# A nanobody at the helix and sheet of a DUF3303 protein

The surface this nanobody covers lies where a helix meets the beta strands of an archaeal DUF3303 domain-containing protein. It offers both hydrophobic side chains and a stretch of strand rich in threonine.

Target sequence: MDMTLAFLVFYKIRALSNQEKEDAKREWEDFKAKLPSDMRIIGEYEHAWGSDYNGVFILETDNMSSFLSWWPKFRDLTRWYVTETRTITCTKA

Starting nanobody: QVQLVESGGGLVQAGGSLRLSCAASGSISSNYAMGWYRQAPGKQRDFLAVILSRGLAFYADSVKGRFTISRDNAKNTAYLQMNSLKVEDTAVYYCAAMDEYYPGFDYWGQGTQVTVSS

Computed backbone of the complex, before any changes:
């Protein structure tokens, strides 16, 4: 693989109860623990201002097929509270 | 609604070449990626290649150097040029498409058979 890809995943979430927030956080942490070994999350950020999105996380990988197989699992995990995503795909400069 | 139709499959001798086409129709945004997968009997569907709307292409290691994906955006068509074919390339080949902002292939063709004889 000659290049590193970065996926900037912007997301919106619906209003959650305290219990729902705890559940979502637990599910996400467990899911991140199963991240393929050729992928890494290099940052997770919550929105301060300047966008309608609630946050963004950044994935890096040298292997597009790993991202493609991971993405639907991520969406299945999060669709109950993530109402919108937008992914910006980049090559690392 | 996006419809994908593969063509170009068939019988070819080992060492030969074949070009698959995938024509996309329907409500297609300019930000669609198109890809190819294959599935042999009793096996999982395997990723082969994907080409982004701007032309950047990615390949599975198993086909890198032998297969080339390309696209003609004016025709909403992706191509898979397959060279140096081996018997193990025998499979049903599926075209797929996804919105680049919402990754995950949501649209699939019905498949085209490729058979490589020794």
């Amino acid at each position: 693989m000659d290049m590193t890809l970065a996926f900037l995943v912007f997301y919106k979430i619906r209003a959650l109860s305290n219990q729902e927030k705890e559940d979502a956080k637990r599910e996400w942490e467990d899911f991140k623990a199963k991240l393929p070994s050729d992928m890494r999350i290099i940052g997770e950020y919550e929105h301060a201002w300047g966008s309608d999105y609630n946050g963004v996380f950044i994935l890096e990988t040298d292997n597009m097929s790993s991202f493609l197989s991971w993405w639907p699992k991520f969406r299945d995990l999060t669709r109950w509270y993530v109402t919108e995503t937008r992914t910006i795909t980049c090559t690392k400069a | 609604q996006v419809q994908l139709v593969e063509s170009g499959g068939g019988l070819v001798q080992a060492g030969g070449s074949l070009r698959l086409s995938c024509a996309a129709s329907g409500s297609i945004s300019s930000n669609y990626a198109m890809g190819w997968y294959r599935q042999a009997p009793g096996k999982q569907r395997d990723f082969l290649a994907v080409i982004l709307s701007r032309g950047l292409a990615f390949y599975a290691d198993s086909v890198k150097g032998r297969f080339t994906i390309s696209r003609d955006n004016a025709k909403n068509t992706a191509y898979l040029q397959m060279n140096s074919l081996k018997v193990e390339d025998t499979a049903v080949y599926y075209c797929a498409a996804m919105d680049e902002y919402y990754p995950g292939f949501d649209y699939w063709g019905q498949g085209t058979q490729v058979t490589v004889s020794s």

Residues are numbered sequentially along each chain, with no antibody numbering scheme. All structures and binding effects here come from computation, and none has been measured. Each variant is built on and compared with the baseline, the best design up to that point. The first baseline is the starting nanobody, which cannot be placed on the target with confidence.

## The CDR3 and CDR2 loops

Suppose P103Y+G104Q is introduced into the binder's CDR3, where neither Pro103 nor Gly104 has an assignable contact. What happens to binding?

Prediction: Probably little change. The variant also lacks a reliable pose, and the two mutations could be individually neutral or could offset each other. Neither is kept.

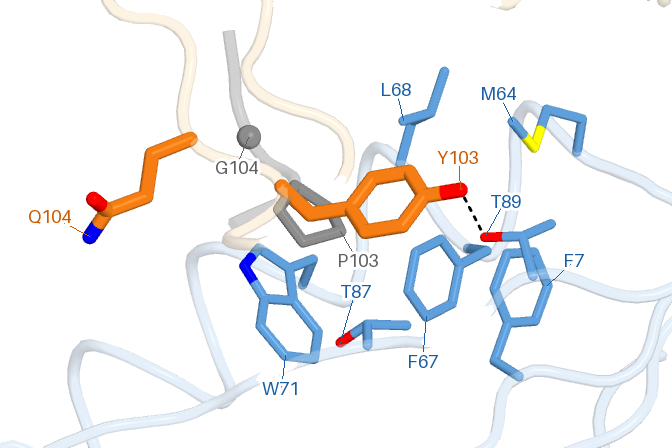
P103Y+G104Q near target Phe67, Trp71 and Thr87, with old side chains in gray, new ones in orange and target residues in blue. Dashes in these pictures mark polar contacts in a single prediction; a bond that most other predictions lack is treated as absent in the text.

Is it correct to say that V50L, at a CDR2 valine with no known partner, outperforms the baseline?

Prediction: No, the two should perform on a par. The longer leucine does rest against target Met64 in the model, but that contact brings no clear advantage here, so the baseline stays.

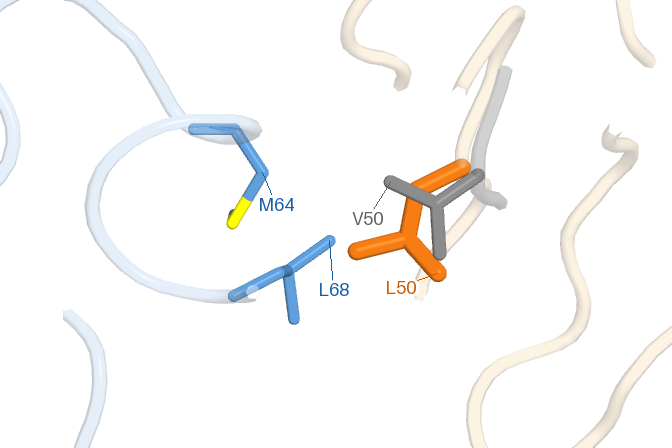
V50L with target Met64 and Leu68.

After P103S, which changes the unplaced CDR3 proline alone, does the binder hold the target more or less avidly?

Prediction: Less avidly, it seems. No dependable pose emerges. Serine is more polar and flexible than proline, so it may loosen the loop while offering little surface to bury.

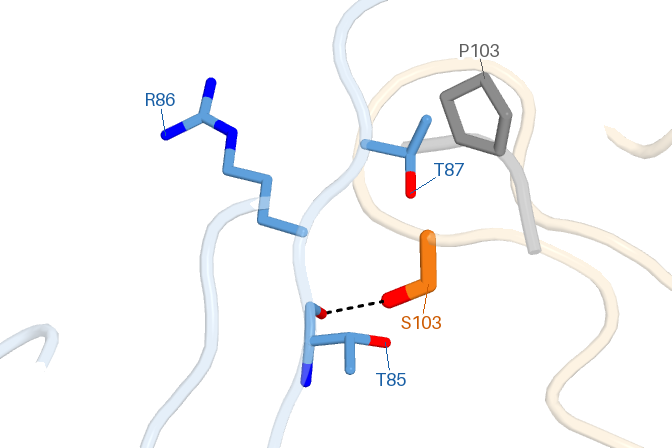
P103S with target Thr85, Arg86 and Thr87, the old binder laid onto the new pose.

Can I order E100Y, at a CDR3 glutamate whose contacts are unknown, without worrying about losing binding?

Prediction: No, binding likely drops. An aromatic ring replaces a negative charge, but the placement remains too uncertain for contacts to explain the loss.

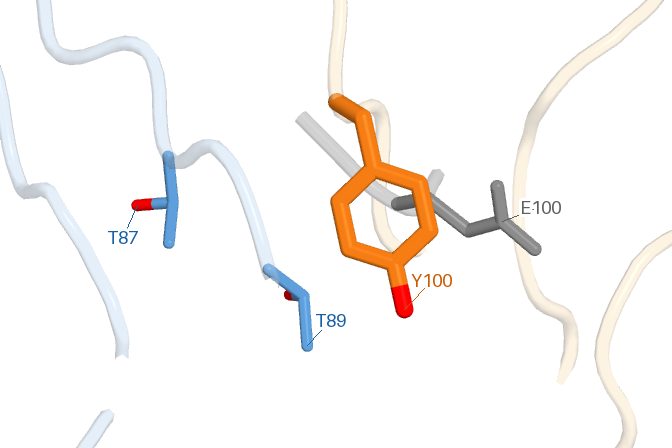
E100Y with target Thr87 and Thr89.

How does Y102M look for binding, given that the binder's Tyr102 has no established partner?

Prediction: Unremarkable, with binding about unchanged. Methionine only grazes target Thr85, which suggests that the tyrosine ring is dispensable at this stage. The baseline keeps its tyrosine.

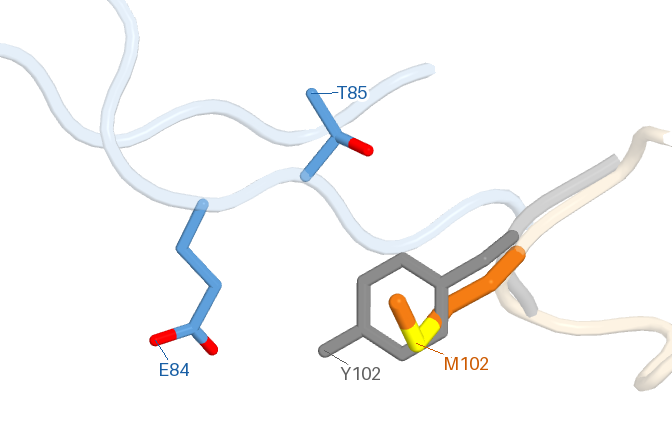
Y102M with target Glu84 and Thr85.

Suppose that same tyrosine is changed by Y102P instead. What happens to binding?

Prediction: It probably weakens, and the pose is unresolved. Since methionine is tolerated, the trouble may lie in the backbone, where proline restricts rotation and removes a hydrogen-bond donor.

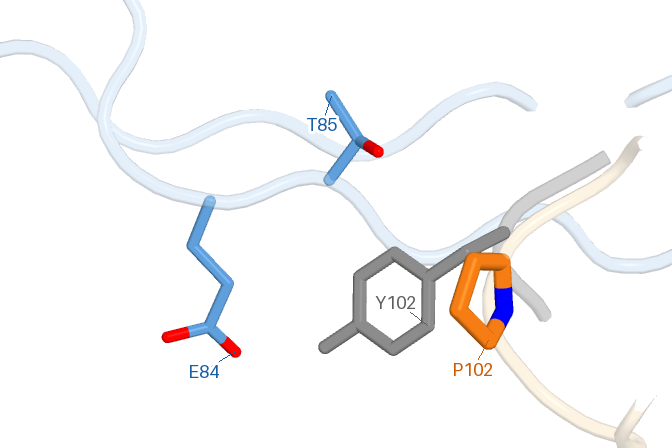
Y102P with target Glu84 and Thr85.

Is it correct to say that P103L, which makes the unplaced proline a branched hydrophobic residue, outperforms the baseline?

Prediction: No, it is expected to underperform. There is no trustworthy pose to inspect. With both serine and leucine falling short, greasiness alone apparently cannot make up for whatever shape proline gives the loop.

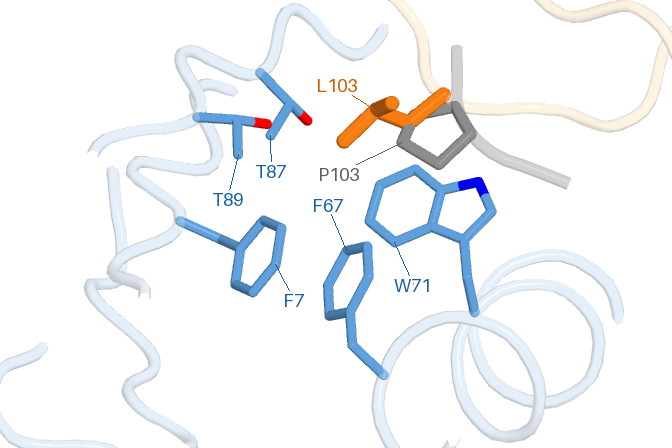
P103L with target Phe7, Phe67 and Trp71.

After G104R, at the neighbouring glycine with no defined contacts, is binding more or less avid?

Prediction: Less avid, apparently. The long, positive side chain may suit this spot poorly, though the binder is not positioned firmly enough to tell. The starting nanobody remains the baseline.

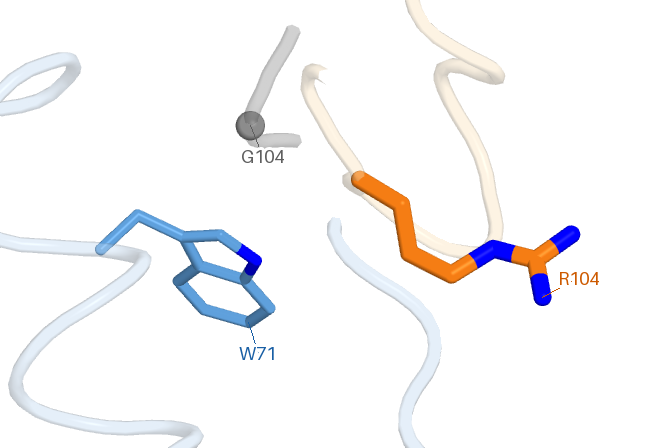
G104R with target Trp71.

## CDR2 and the helix face

Can I order L52F+G104E, changing Leu52 in CDR2 and Gly104 in CDR3, neither with a known contact, without worrying about losing binding?

Prediction: Yes, binding should improve. The binder now takes a defined pose. Its Phe52 lies against target Met64 on the helix and Thr89 on a strand, while its Glu104 leans on target Trp71. A broad, flat ring plausibly suits the junction of helix and sheet, but the credit cannot be divided between the mutations. Both enter the baseline.

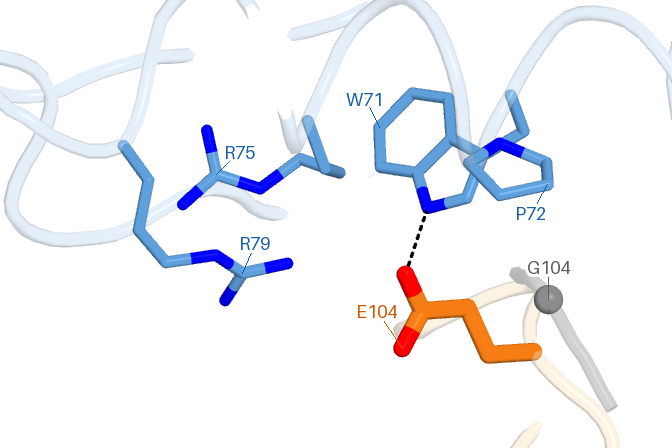
G104E with target Trp71, Pro72, Arg75 and Arg79.

How does L56V look for binding, when this CDR2 leucine only brushes target Thr91?

Prediction: Much like the baseline. The shorter valine makes no lasting contact, and the absence of a penalty suggests that position 56 is peripheral. Leucine stays.

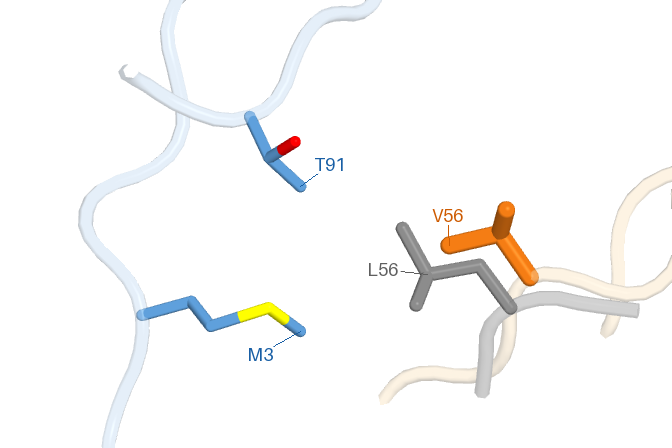
L56V with target Met3 and Thr91.

Suppose V50L is introduced into this baseline, where the binder's Val50 sits against target Met64. What happens to binding?

Prediction: It likely improves. Leucine keeps the same partner, and over in CDR3, Tyr101 gains a contact with target Ile88. The extra carbon may fill the space beside Met64 more snugly and settle the whole binder. The same mutation is about neutral in the starting nanobody, so its value seems to depend on the surrounding residues. V50L is carried forward.

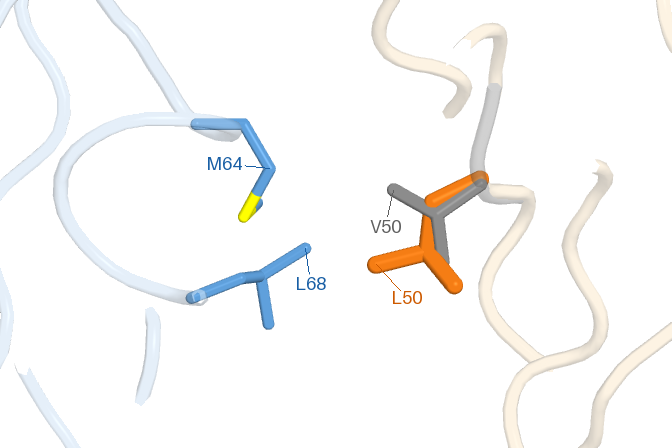
V50L in the L52F+G104E background, with target Met64 and Leu68.

## Side chains facing strand and helix

The binder's Tyr101 lies against target Arg86 and Ile88, and its backbone hydrogen-bonds to that of Thr87. Is it correct to say that Y101Q outperforms the baseline?

Prediction: No, it likely underperforms. Glutamine preserves the backbone bond, still touches Arg86 and even forms a hydrogen bond to it, but it loses Ile88. An exposed hydrogen bond competes with water and probably cannot repay the loss of a ring covering a hydrophobic side chain.

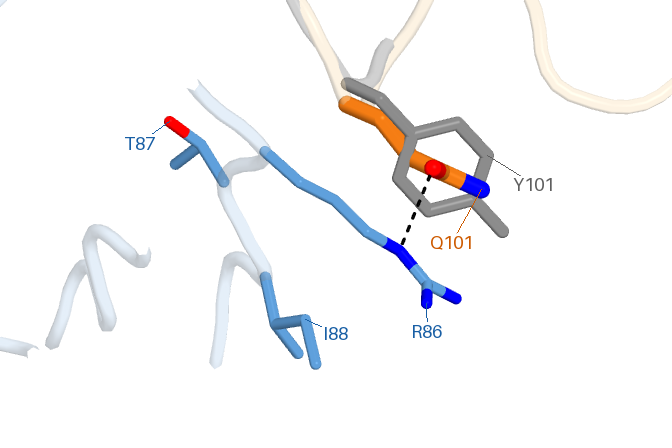
Y101Q with target Arg86, Thr87 and Ile88.

After F52S, at the binder residue that spans target Met64 and Thr89, is binding more or less avid?

Prediction: Far less avid, it seems. The model can no longer place the binder with confidence. Serine is presumably too small and polar to cover this patch, which marks Phe52 as a likely anchor. It does not reveal how much of the earlier gain comes from replacing leucine.

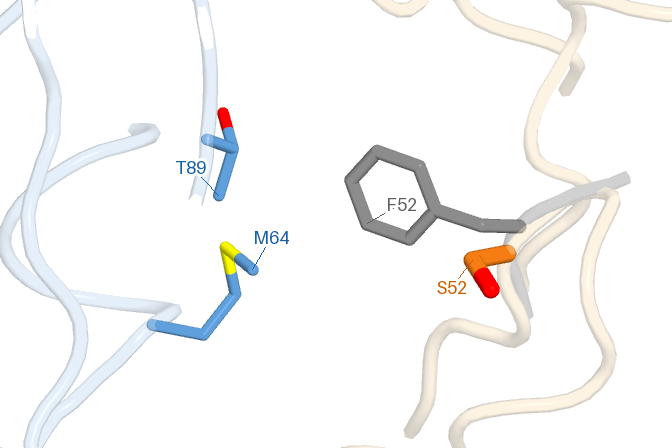
F52S with target Met64 and Thr89.

Can I order F105M, at the CDR3 phenylalanine resting on target Leu68, without worrying about losing binding?

Prediction: No, binding probably falls. Methionine reaches Leu68 too, so the contacts alone do not explain the difference. A rigid ring may give a better fit or support the loop more firmly than a flexible chain. The baseline keeps Tyr101, Phe52 and Phe105.

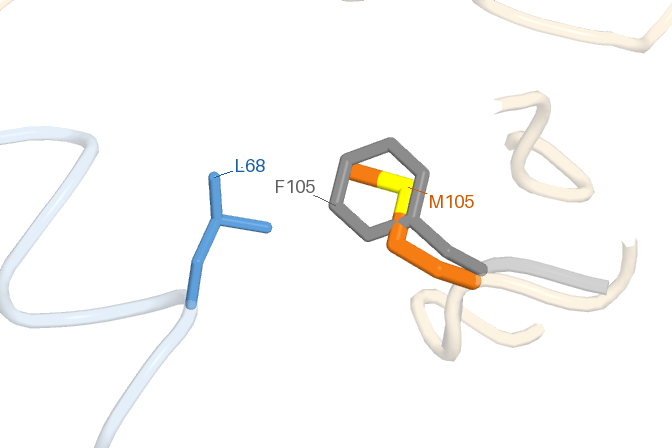
F105M with target Leu68.

## The middle of CDR3

How does P103Y look for binding, now that the binder's Pro103 touches target Phe67, Trp71 and Thr87?

Prediction: Promising, with binding expected to improve. Tyrosine keeps those partners, extends to target Phe7 and Leu68, and hydrogen-bonds to Thr89. The backbone at binder positions 102 and 103 also forms hydrogen bonds to Trp71. Meanwhile the binder's Met98 loses its contact with Leu68, and Glu104 loses its contact with Trp71.

Tyrosine seems well suited to this largely aromatic hollow, filling it with a ring while offering a hydroxyl to the threonine at its border. The lack of a gain from P103Y+G104Q in the starting nanobody may reflect the different residues then at 50, 52 and 104. P103Y joins the baseline.

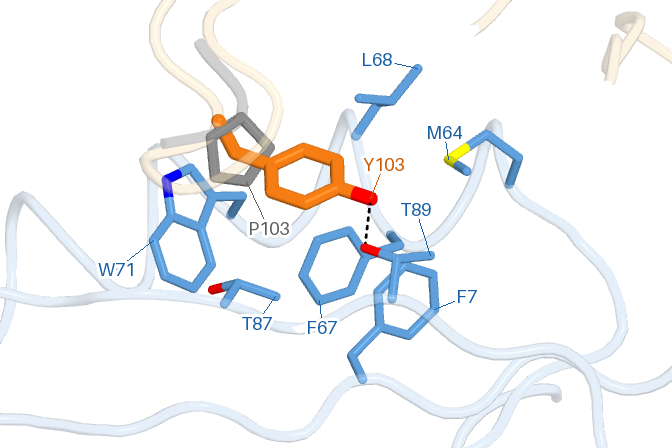
P103Y with target Phe7, Phe67, Leu68, Trp71, Thr87 and Thr89.

The binder's Tyr102 touches target Thr85 and hydrogen-bonds through its backbone to Trp71. Suppose Y102S is introduced. What happens to binding?

Prediction: It should improve. Serine gives up Thr85 but retains the backbone bond, and no new contact accounts for the gain. Perhaps a small side chain lets the loop settle more easily. A role resting mainly on the backbone would also fit the earlier tolerance of methionine and the poorer showing of proline. Y102S is kept.

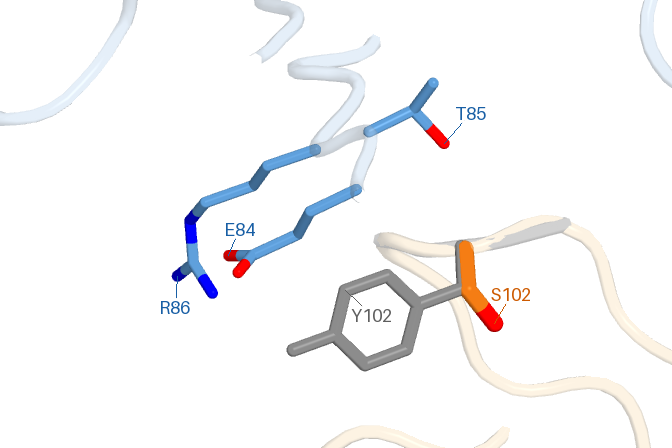
Y102S with target Glu84, Thr85 and Arg86.

The binder's Tyr103 nestles among target Phe7, Phe67, Leu68, Trp71 and Thr87, with a hydrogen bond to Thr89. Is it correct to say that Y103N outperforms the baseline?

Prediction: No, it is expected to underperform by a wide margin. Asparagine still meets Phe67 and Trp71 and hydrogen-bonds to Thr87, but it no longer reaches Phe7, Leu68 or Thr89. Next to the strand, the binder's Tyr101 also slips off Ile88 and gains a hydrogen bond to Arg86. A short polar group probably leaves the hollow underfilled, and the new bonds do not appear to compensate. Tyrosine stays.

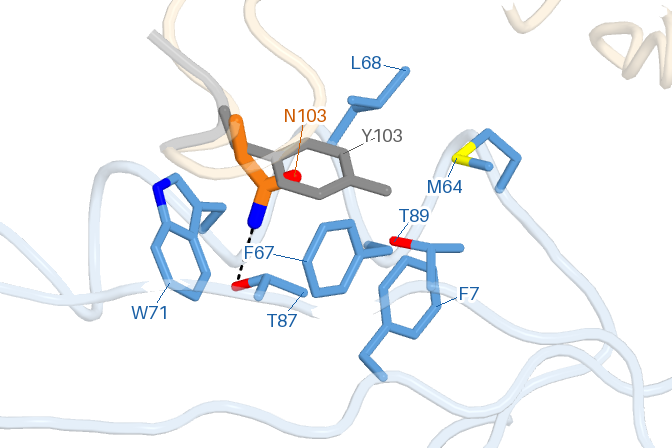
Y103N with target Phe7, Phe67, Leu68, Trp71, Thr87 and Thr89.

## What this target wants from a binder

The best design carries V50L+L52F+Y102S+P103Y+G104E. It is predicted to bind far better than the starting nanobody, and its interface is modelled with confidence.

Final nanobody: QVQLVESGGGLVQAGGSLRLSCAASGSISSNYAMGWYRQAPGKQRDFLALIFSRGLAFYADSVKGRFTISRDNAKNTAYLQMNSLKVEDTAVYYCAAMDEYSYEFDYWGQGTQVTVSS

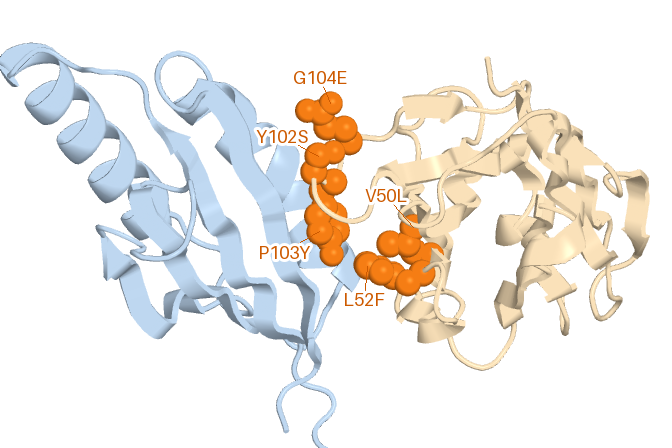
The whole final complex, with the target in pale blue, the binder in pale orange and side chains that differ from the start as orange spheres.

The predictions favor hydrophobic cover for the target's helix. Binder Leu50, Phe52 and Phe58 gather around Met64, with Phe52 also reaching Thr89 and Phe58 reaching Leu5. Framework Phe47 lies on Ser65 and Leu68, and Phe105 also rests on Leu68, where it is preferred to methionine. Phe47 and Phe58 are never varied, so their importance is inferred from contacts alone.

In CDR3, the predictions favor a small residue between two tyrosines. Binder Tyr101 covers target Arg86 and Ile88 while pairing with the Thr87 backbone, Ser102 offers a backbone hydrogen bond to Trp71, and Tyr103 fills the hollow between helix and sheet. Glu104 is retained, though its own contribution is never isolated, and position 56 accepts leucine or valine.

Above all, the predictions argue against small polar residues at binder positions 52 and 103. They also disfavor glutamine at 101 and, in the starting background, tyrosine at 100, proline at 102, leucine at 103 and arginine at 104. Where an aromatic ring covers this target's hydrophobic surface, trading it for a smaller polar side chain is expected to cost binding, even when a new hydrogen bond forms.